A lone tryptophan, set in a β-strand, was the most distinctive residue of the site on this target, a BrnT family toxin. The site also took in hydrophobic side chains from strands and helices, and a loop bearing an aspartate and a glutamate. The binder was a nanobody, with three binding loops called CDR1, CDR2 and CDR3.

Target sequence: MDNSNFDWDDANILHLAEHQVSPEEAEEVVLGDPMELQFAKSAQGEDRWEYLGETVPGRFLLVVISMRGEKVRVVTAYEPIRRLKLIYLRFRQETNERF

Starting nanobody: QVQLVESGGGLVQAGGSLRLSCAASGFDVRRSNMYWYRQAPGKEREWVAAIFAFESTTEYADSVKGRFTISRDNAKNTVYLQMNSLKPEDTAVYYCYVFAPPHYWGQGTQVTVSA

Predicted complex (target, then binder):
Amino acid sequence: MDNSNFDWDDANILHLAEHQVSPEEAEEVVLGDPMELQFAKSAQGEDRWEYLGETVPGRFLLVVISMRGEKVRVVTAYEPIRRLKLIYLRFRQETNERF
Amino acid sequence: QVQLVESGGGLVQAGGSLRLSCAASGFDVRRSNMYWYRQAPGKEREWVAAIFAFESTTEYADSVKGRFTISRDNAKNTVYLQMNSLKPEDTAVYYCYVFAPPHYWGQGTQVTVSA
Repeated sequence: MDNSNFDWDDANILHLAEHQVSPEEAEEVVLGDPMELQFAKSAQGEDRWEYLGETVPGRFLLVVISMRGEKVRVVTAYEPIRRLKLIYLRFRQETNERF
Repeated sequence: QVQLVESGGGLVQAGGSLRLSCAASGFDVRRSNMYWYRQAPGKEREWVAAIFAFESTTEYADSVKGRFTISRDNAKNTVYLQMNSLKPEDTAVYYCYVFAPPHYWGQGTQVTVSA
């Protein structure tokens, strides 16, 4: 995993910790070919991307990112509500990806 | 590695149609939101259309609504832009785009619409 692609500082590390998510878990989701949710455009000009996926051990997370220059900045990450988890599982089954 | 390859551009008379293709590799087009952008000479690159992974919904810039249709063929891992009722102002290089991260752009395909 190439950590040079992610922009971590105390602010977003601590914010993720509020949701019991580590930087490593968020990176695993982003790099693990997640399902992208609908694009949530910020009126402040910062584009955001929402991903639904799982960590290597299988923890399901919703991860929101933006770009800071050429680096990925994780804005927030948390465990999705059960409805989203079920939608993701159905989507993955339909794409025939192995677990 | 992610790669996007556009094709289908060319010269067409106003009122005509073209279909652009974006062949993707290195990721599954079903899992990512995919976009078409265009850039006319001397102008900034502008968004044209999007197809979203979640629920397969689509969105379009106002300037192309009703004339352009974005779609995908999951078996071919390819996204299309069907362009109908073309106008000279549609003349541009058209780019396929995905954020997977980082940002990935295709090389672009030239569309030229003559009066």

All structures and binding outcomes here were computed, and none was measured. Residues were numbered sequentially along each chain, without an antibody numbering scheme. Each mutant was compared with the baseline, the best design up to that point, beginning with the starting nanobody, which could not be placed reliably on the target.

Pro102Gly, in CDR3, came out ahead in the prediction and became the baseline. The nanobody now had a credible pose, although Gly102 itself only grazed the target's Met67. So little contact could hardly explain the gain. Proline restricts the backbone and glycine frees it, so the substitution may have let neighboring residues settle against the target.

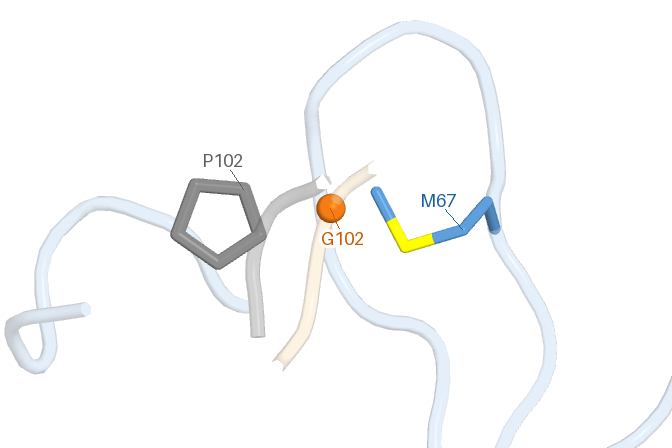
Pro102Gly near Met67, with the old side chain in gray, the new one in orange and target residues in blue. In every panel, a dashed line is a polar contact in that particular model; only those that persist from model to model count as bonds in the text.

Arg31Phe, in CDR1, brought a large predicted loss. Arg31 had hydrogen-bonded to the backbone of the target's Asp33, packed against Asp33 and Phe91, and made a backbone-to-backbone hydrogen bond with Glu36. The mutant had no dependable pose. A phenyl ring cannot donate a hydrogen bond and probably suited this acidic loop poorly.

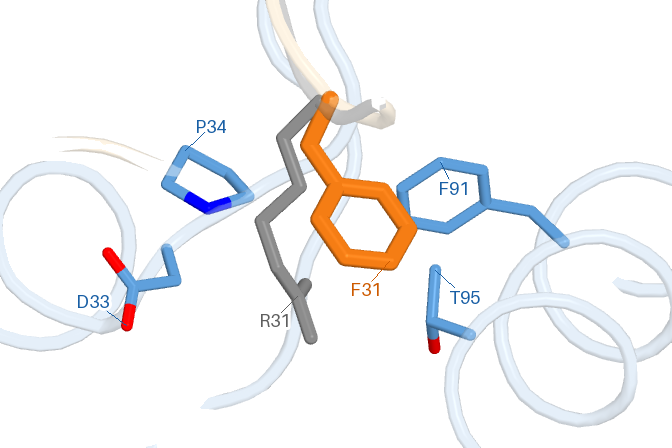
Arg31Phe, laid onto the earlier pose, with target residues Asp33, Pro34, Phe91 and Thr95.

Phe99Ile and Pro101Met, made together in CDR3, were predicted to be strongly deleterious. Phe99 had rested against the target's Trp49, Ile65 and Met67, and Pro101 against Ile65 and Val72. Both replacements were hydrophobic, yet the mutant could not be placed with confidence. Shape therefore seemed to matter on this nonpolar patch, though neither substitution could be blamed individually.

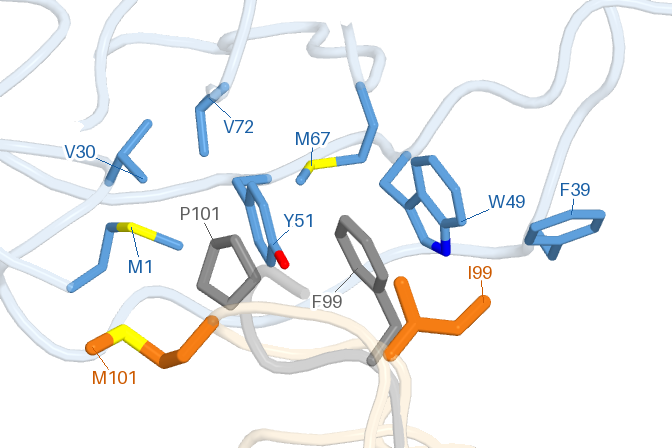
Phe99Ile and Pro101Met, laid onto the earlier pose, with target residues including Trp49, Tyr51, Met67 and Val72.

Phe99Asn on its own fell far behind in the prediction. The ring's packing on the target's Trp49, Ile65 and Met67 gave way to an uncertain pose. A small polar amide covers less surface and is costly to bury without hydrogen-bond partners, which likely made it a poor match for these side chains.

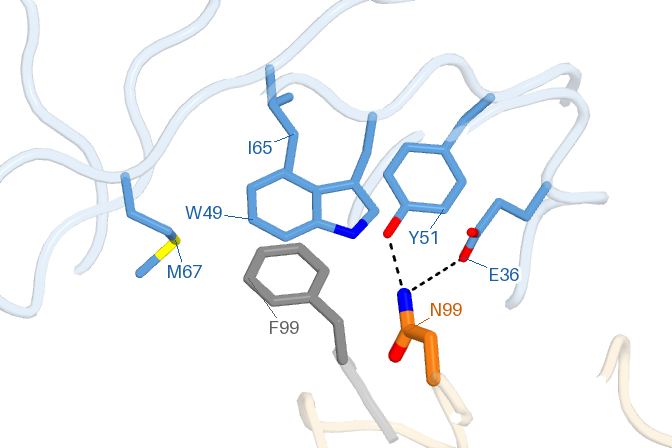
Phe99Asn with target residues including Trp49, Ile65 and Met67.

Phe52Leu, in CDR2, was predicted to destabilize the complex. Phe52 had packed against the target's Gln38, and with leucine the binding arrangement became unclear. A flat ring can lie along a glutamine side chain in a way that branched leucine may not have reproduced.

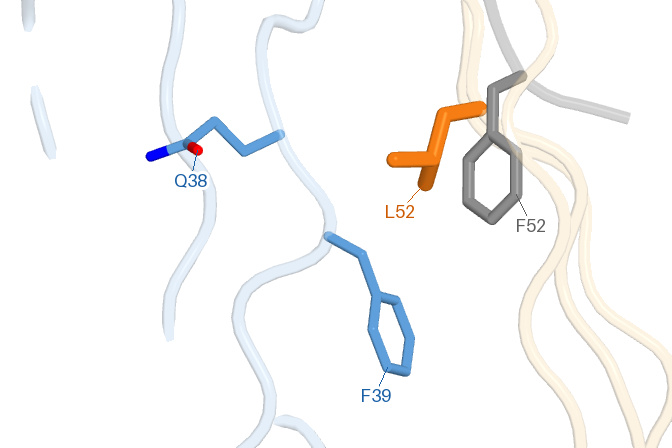
Phe52Leu beside the target's Gln38 and Phe39.

Asn33Arg, in CDR1, produced a large predicted loss. The binder's Asn33 had packed on the target's Glu36 and hydrogen-bonded to it through both backbone and side chain. No trustworthy pose remained with arginine. Although its charge complemented glutamate, it was probably too long for a place where a short amide had fitted closely.

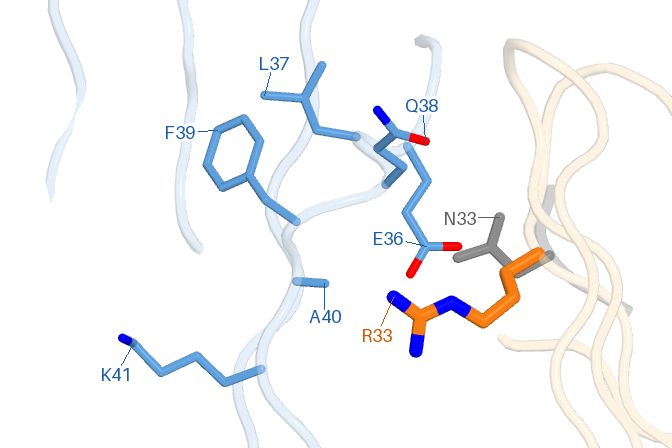
Asn33Arg along the target's Glu36 to Lys41.

Arg31Lys in CDR1, combined with Ala100Arg in CDR3, was predicted to be beneficial, and both entered the baseline. Lys31 kept the arginine's contacts and added packing on the target's Pro34 and Met35. Ala100 had made no stable contact, whereas Arg100 formed a salt bridge with the target's Asp33 and a hydrogen bond to the Pro34 backbone. Elsewhere, the binder's Arg30 met Phe91, and its Asp28 made a backbone hydrogen bond to Asp33, bringing the two negative charges close. Either substitution, or both, could have supplied the gain.

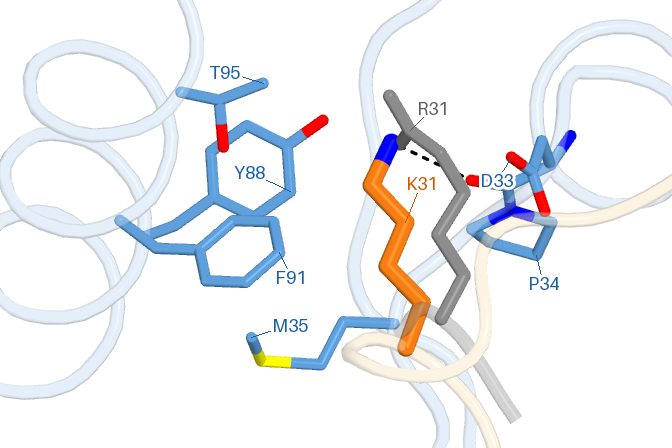
Arg31Lys with target residues including Asp33, Pro34, Met35 and Phe91.

Asp28Thr, in CDR1, came out far ahead in the prediction and was carried forward. Threonine preserved the backbone hydrogen bond to the target's Asp33 and replaced the like-charge encounter with a side-chain hydrogen bond. Turning a repulsion into an attraction plausibly outweighed the packing lost elsewhere, that of the binder's Arg30 on Thr95 and its Pro101 on Ile65.

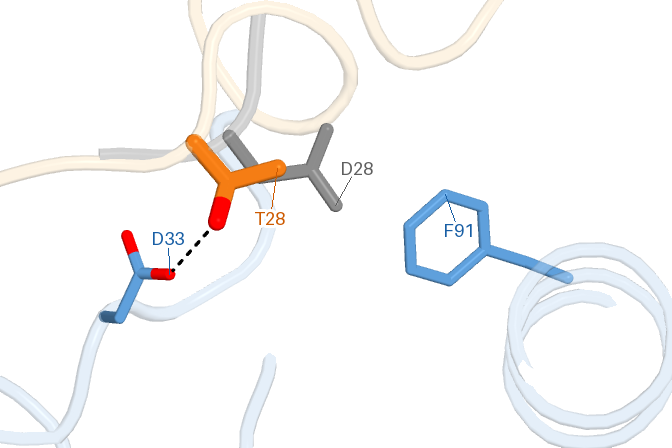
Asp28Thr with the target's Asp33 and Phe91.

Thr28Val was predicted to destabilize the complex greatly. Valine retained the backbone hydrogen bond to the target's Asp33 and packed on Thr95, but the side-chain hydrogen bond disappeared. The target's Ile65 also exchanged its contact with Phe99 for one with Pro101. Valine is nearly threonine's shape, with a methyl in place of the hydroxyl, so the comparison suggested that the hydroxyl mattered beyond the mere absence of charge.

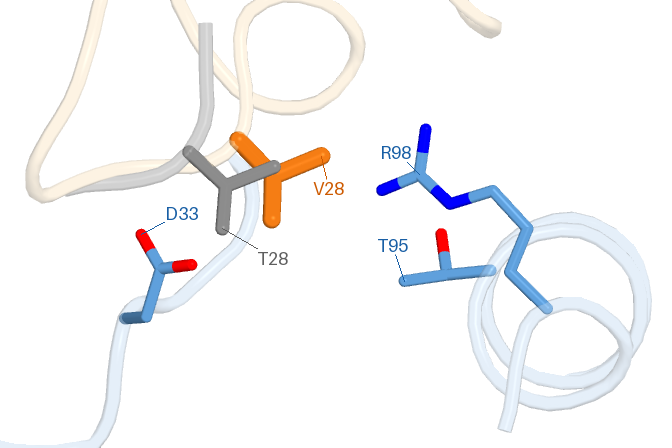
Thr28Val with the target's Asp33, Thr95 and Arg98.

Ser32Ala in CDR1, paired with Pro101Ser in CDR3, fell well behind in the prediction, by a large margin. Position 32 only brushed the target's Glu36 before and after. Pro101 had packed on the target's Val30 and Val72, while Ser101 instead made a backbone hydrogen bond to Tyr51. The lost nonpolar packing was a plausible cause, but the alanine could also have contributed.

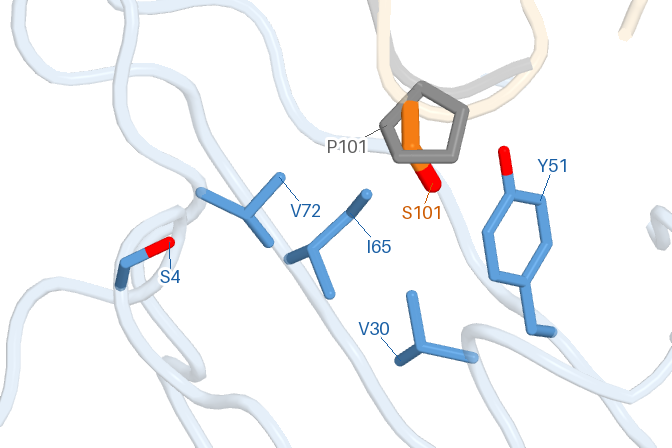
Pro101Ser with target residues including Val30, Tyr51 and Val72.

Ser32Val alone gave a predicted loss. Like serine, valine made only glancing contact with the target's Glu36, so its own contacts explained little. The binder's Arg100, however, lost its hydrogen bond to the Pro34 backbone, while Pro101 regained Ile65. Position 32 may have acted indirectly, by affecting how the binding loops sat together.

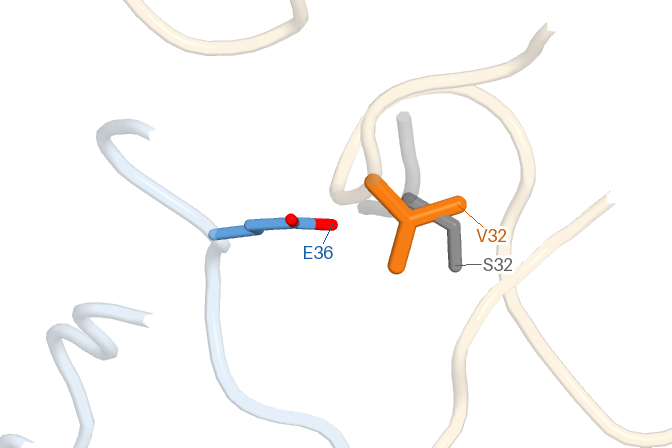
Ser32Val near the target's Glu36.

Phe54Gly, in CDR2, was predicted to be deleterious. Phe54 had covered the target's Leu37 and the helical residues Leu84 and Ile87, whereas glycine scarcely reached Met35 and Phe91. The binder's Arg30 gained a salt bridge with Glu94, and Pro101 touched Ile65, but these apparently did not make up for uncovering a hydrophobic patch.

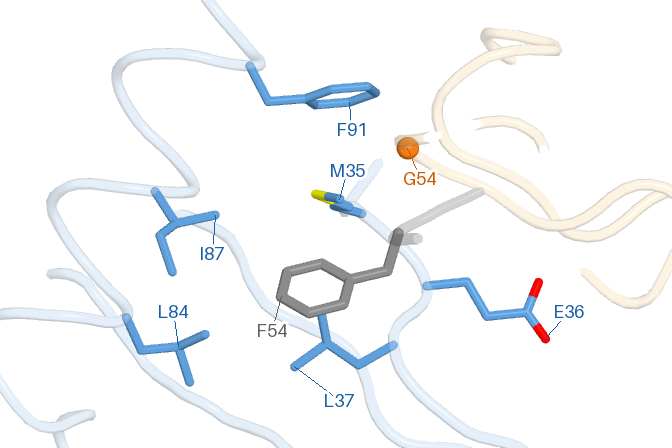
Phe54Gly with target residues including Leu37, Leu84, Ile87 and Phe91.

Glu55His, also in CDR2, was predicted to be neutral, and the baseline kept its glutamate. Glu55 had lain at the fringe of the target's Gln38, and histidine made no lasting contact. Pro101 again picked up Ile65, as it did in several poorer mutants, so that contact was no guide to improvement. Position 55 appeared peripheral.

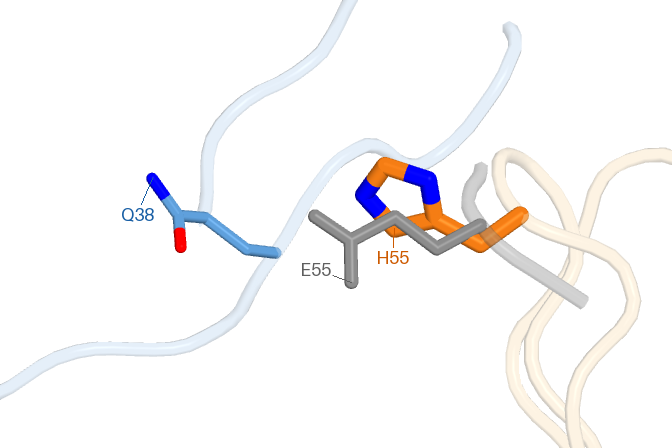
Glu55His near the target's Gln38.

Phe99Pro came out far behind in the prediction. The CDR3 packing on the target's Trp49, Ile65 and Met67 was replaced by a pose too uncertain to interpret. Proline lacks the reach of a phenyl ring and constrains the backbone, and either property could have disrupted the fit.

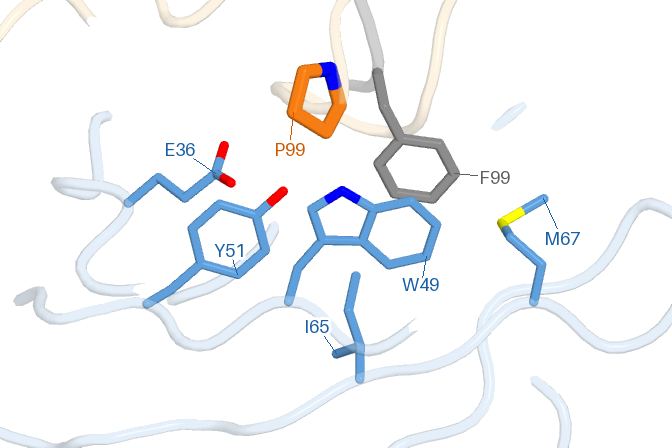
Phe99Pro with target residues including Trp49, Ile65 and Met67.

Phe27Pro and Ser32Arg, both in CDR1, together caused a large predicted loss. Position 27 remained in marginal contact with the target's Asp33, while Arg32 packed on Pro34 instead of skimming Glu36. Pro101 gained Ile65, but the binder's Arg100 lost both its salt bridge to Asp33 and its hydrogen bond to Pro34. The new arginine may have crowded out the existing one, although an effect of proline on the loop could not be excluded.

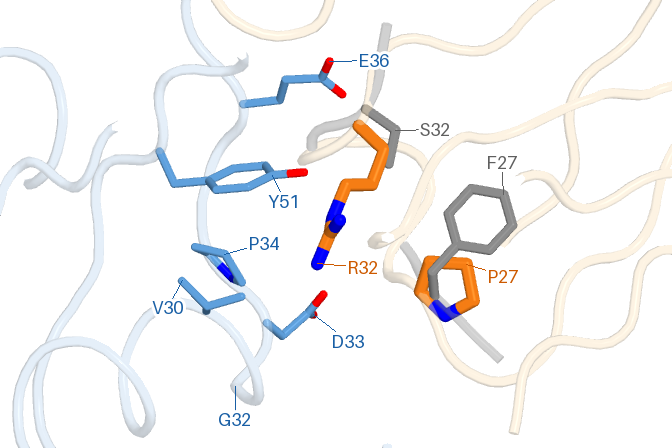
Phe27Pro and Ser32Arg with target residues including Asp33, Pro34 and Glu36.

Ser32Asp with Asn33Ser was predicted to destabilize the complex severely. Asp32 placed a negative charge close to the target's Asp33 and Glu36. The binder's Ser33 kept the hydrogen bonds to Glu36, but lacked asparagine's packing there and its hydrogen bond to the Leu37 backbone. Phe54 also lost Leu84, while Pro101 gained Ile65. Repulsion and a looser fit were both reasonable explanations, and this mutant could not separate them.

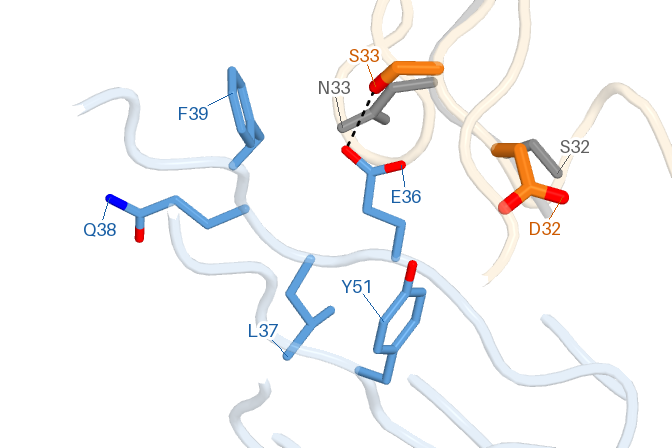
Ser32Asp and Asn33Ser with target residues including Glu36, Leu37 and Gln38.

Phe99Leu was predicted to be strongly deleterious. Leucine still packed on the target's Trp49 and made a backbone hydrogen bond to Tyr51, and the binder's Arg100 added packing on Asp33. Contact from position 99 to Ile65 and Met67 was gone, however. Along with the asparagine and proline mutants, this suggested that the patch needed the breadth of an aromatic ring as well as hydrophobicity.

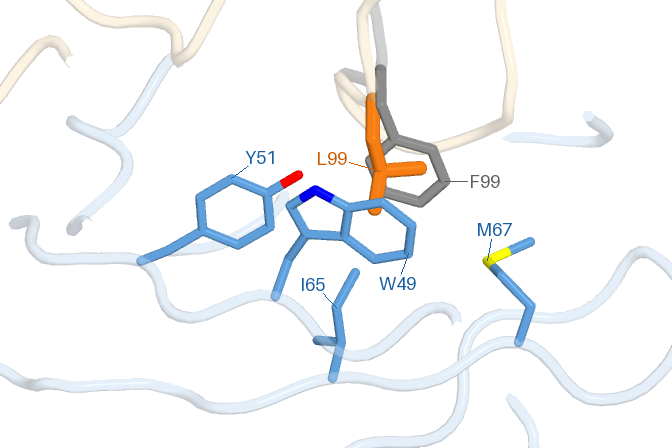
Phe99Leu with the target's Trp49, Tyr51, Ile65 and Met67.

Phe27Met in CDR1, together with Arg100Asn in CDR3, led to a large predicted loss. Methionine gave up the faint contact of Phe27 with the target's Asp33. Asn100 only grazed Tyr51, abandoning the salt bridge to Asp33 and the hydrogen bond and packing at Pro34. The binder's Thr28 also lost its backbone hydrogen bond to Asp33, while Pro101 gained Ile65. Weakening of the network around that aspartate was the likely cause, though the two substitutions could not be weighed separately.

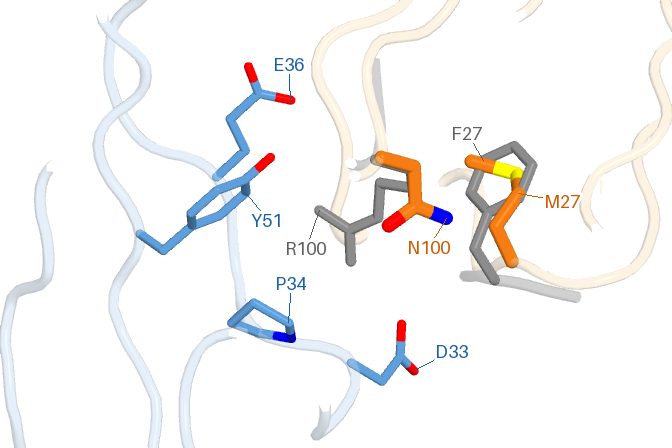
Phe27Met and Arg100Asn with the target's Asp33, Pro34, Glu36 and Tyr51.

The best design overall was thus the baseline established by Asp28Thr, which also carried Arg31Lys, Ala100Arg and Pro102Gly. It came out far ahead of the starting nanobody in the prediction, with a confidently modelled interface.

Final nanobody: QVQLVESGGGLVQAGGSLRLSCAASGFTVRKSNMYWYRQAPGKEREWVAAIFAFESTTEYADSVKGRFTISRDNAKNTVYLQMNSLKPEDTAVYYCYVFRPGHYWGQGTQVTVSA

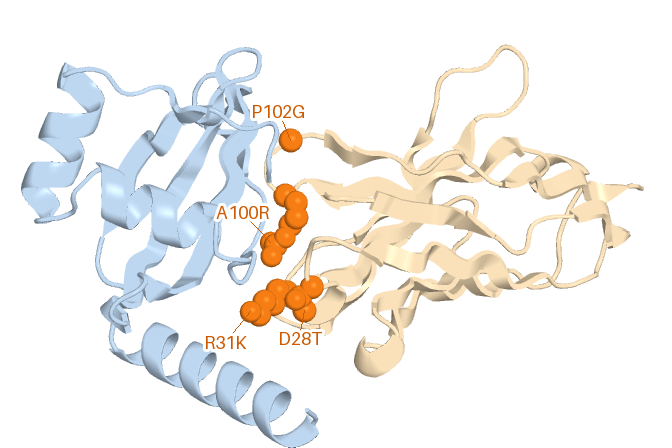
The final complex, with the target in pale blue, the binder in pale orange and side chains that differ from the start as orange spheres.

The predictions favored a binder that met the target's acidic loop with hydrogen-bond donors and well-placed positive charge. In the final model, the target's Asp33 accepted hydrogen bonds from Thr28 and formed salt bridges with Lys31 and Arg100. The target's Glu36 and the Leu37 backbone were paired with a short amide at binder position 33.

On the nonpolar surfaces, the predictions favored phenylalanine at binder position 99, against Trp49, Ile65 and Met67, and at position 54, against Leu37, Leu84 and Ile87. Pro101 covered the target's Val30 and Val72, while His103 added packing on Trp49 and Arg30 on Phe91. Phenylalanine was also preferred at binder position 52, serine at 32 and glycine at 102, whereas position 55 tolerated histidine.

The predictions argued against negative charge beside the target's Asp33, against valine at binder position 28 or phenylalanine at 31, and against shrinking the aromatic side chains at 52, 54 and 99. Positive charge was not favored everywhere along the acidic loop, since arginine at binder position 33 brought a large predicted loss. Each side chain appeared to need the right shape as well as the right chemistry.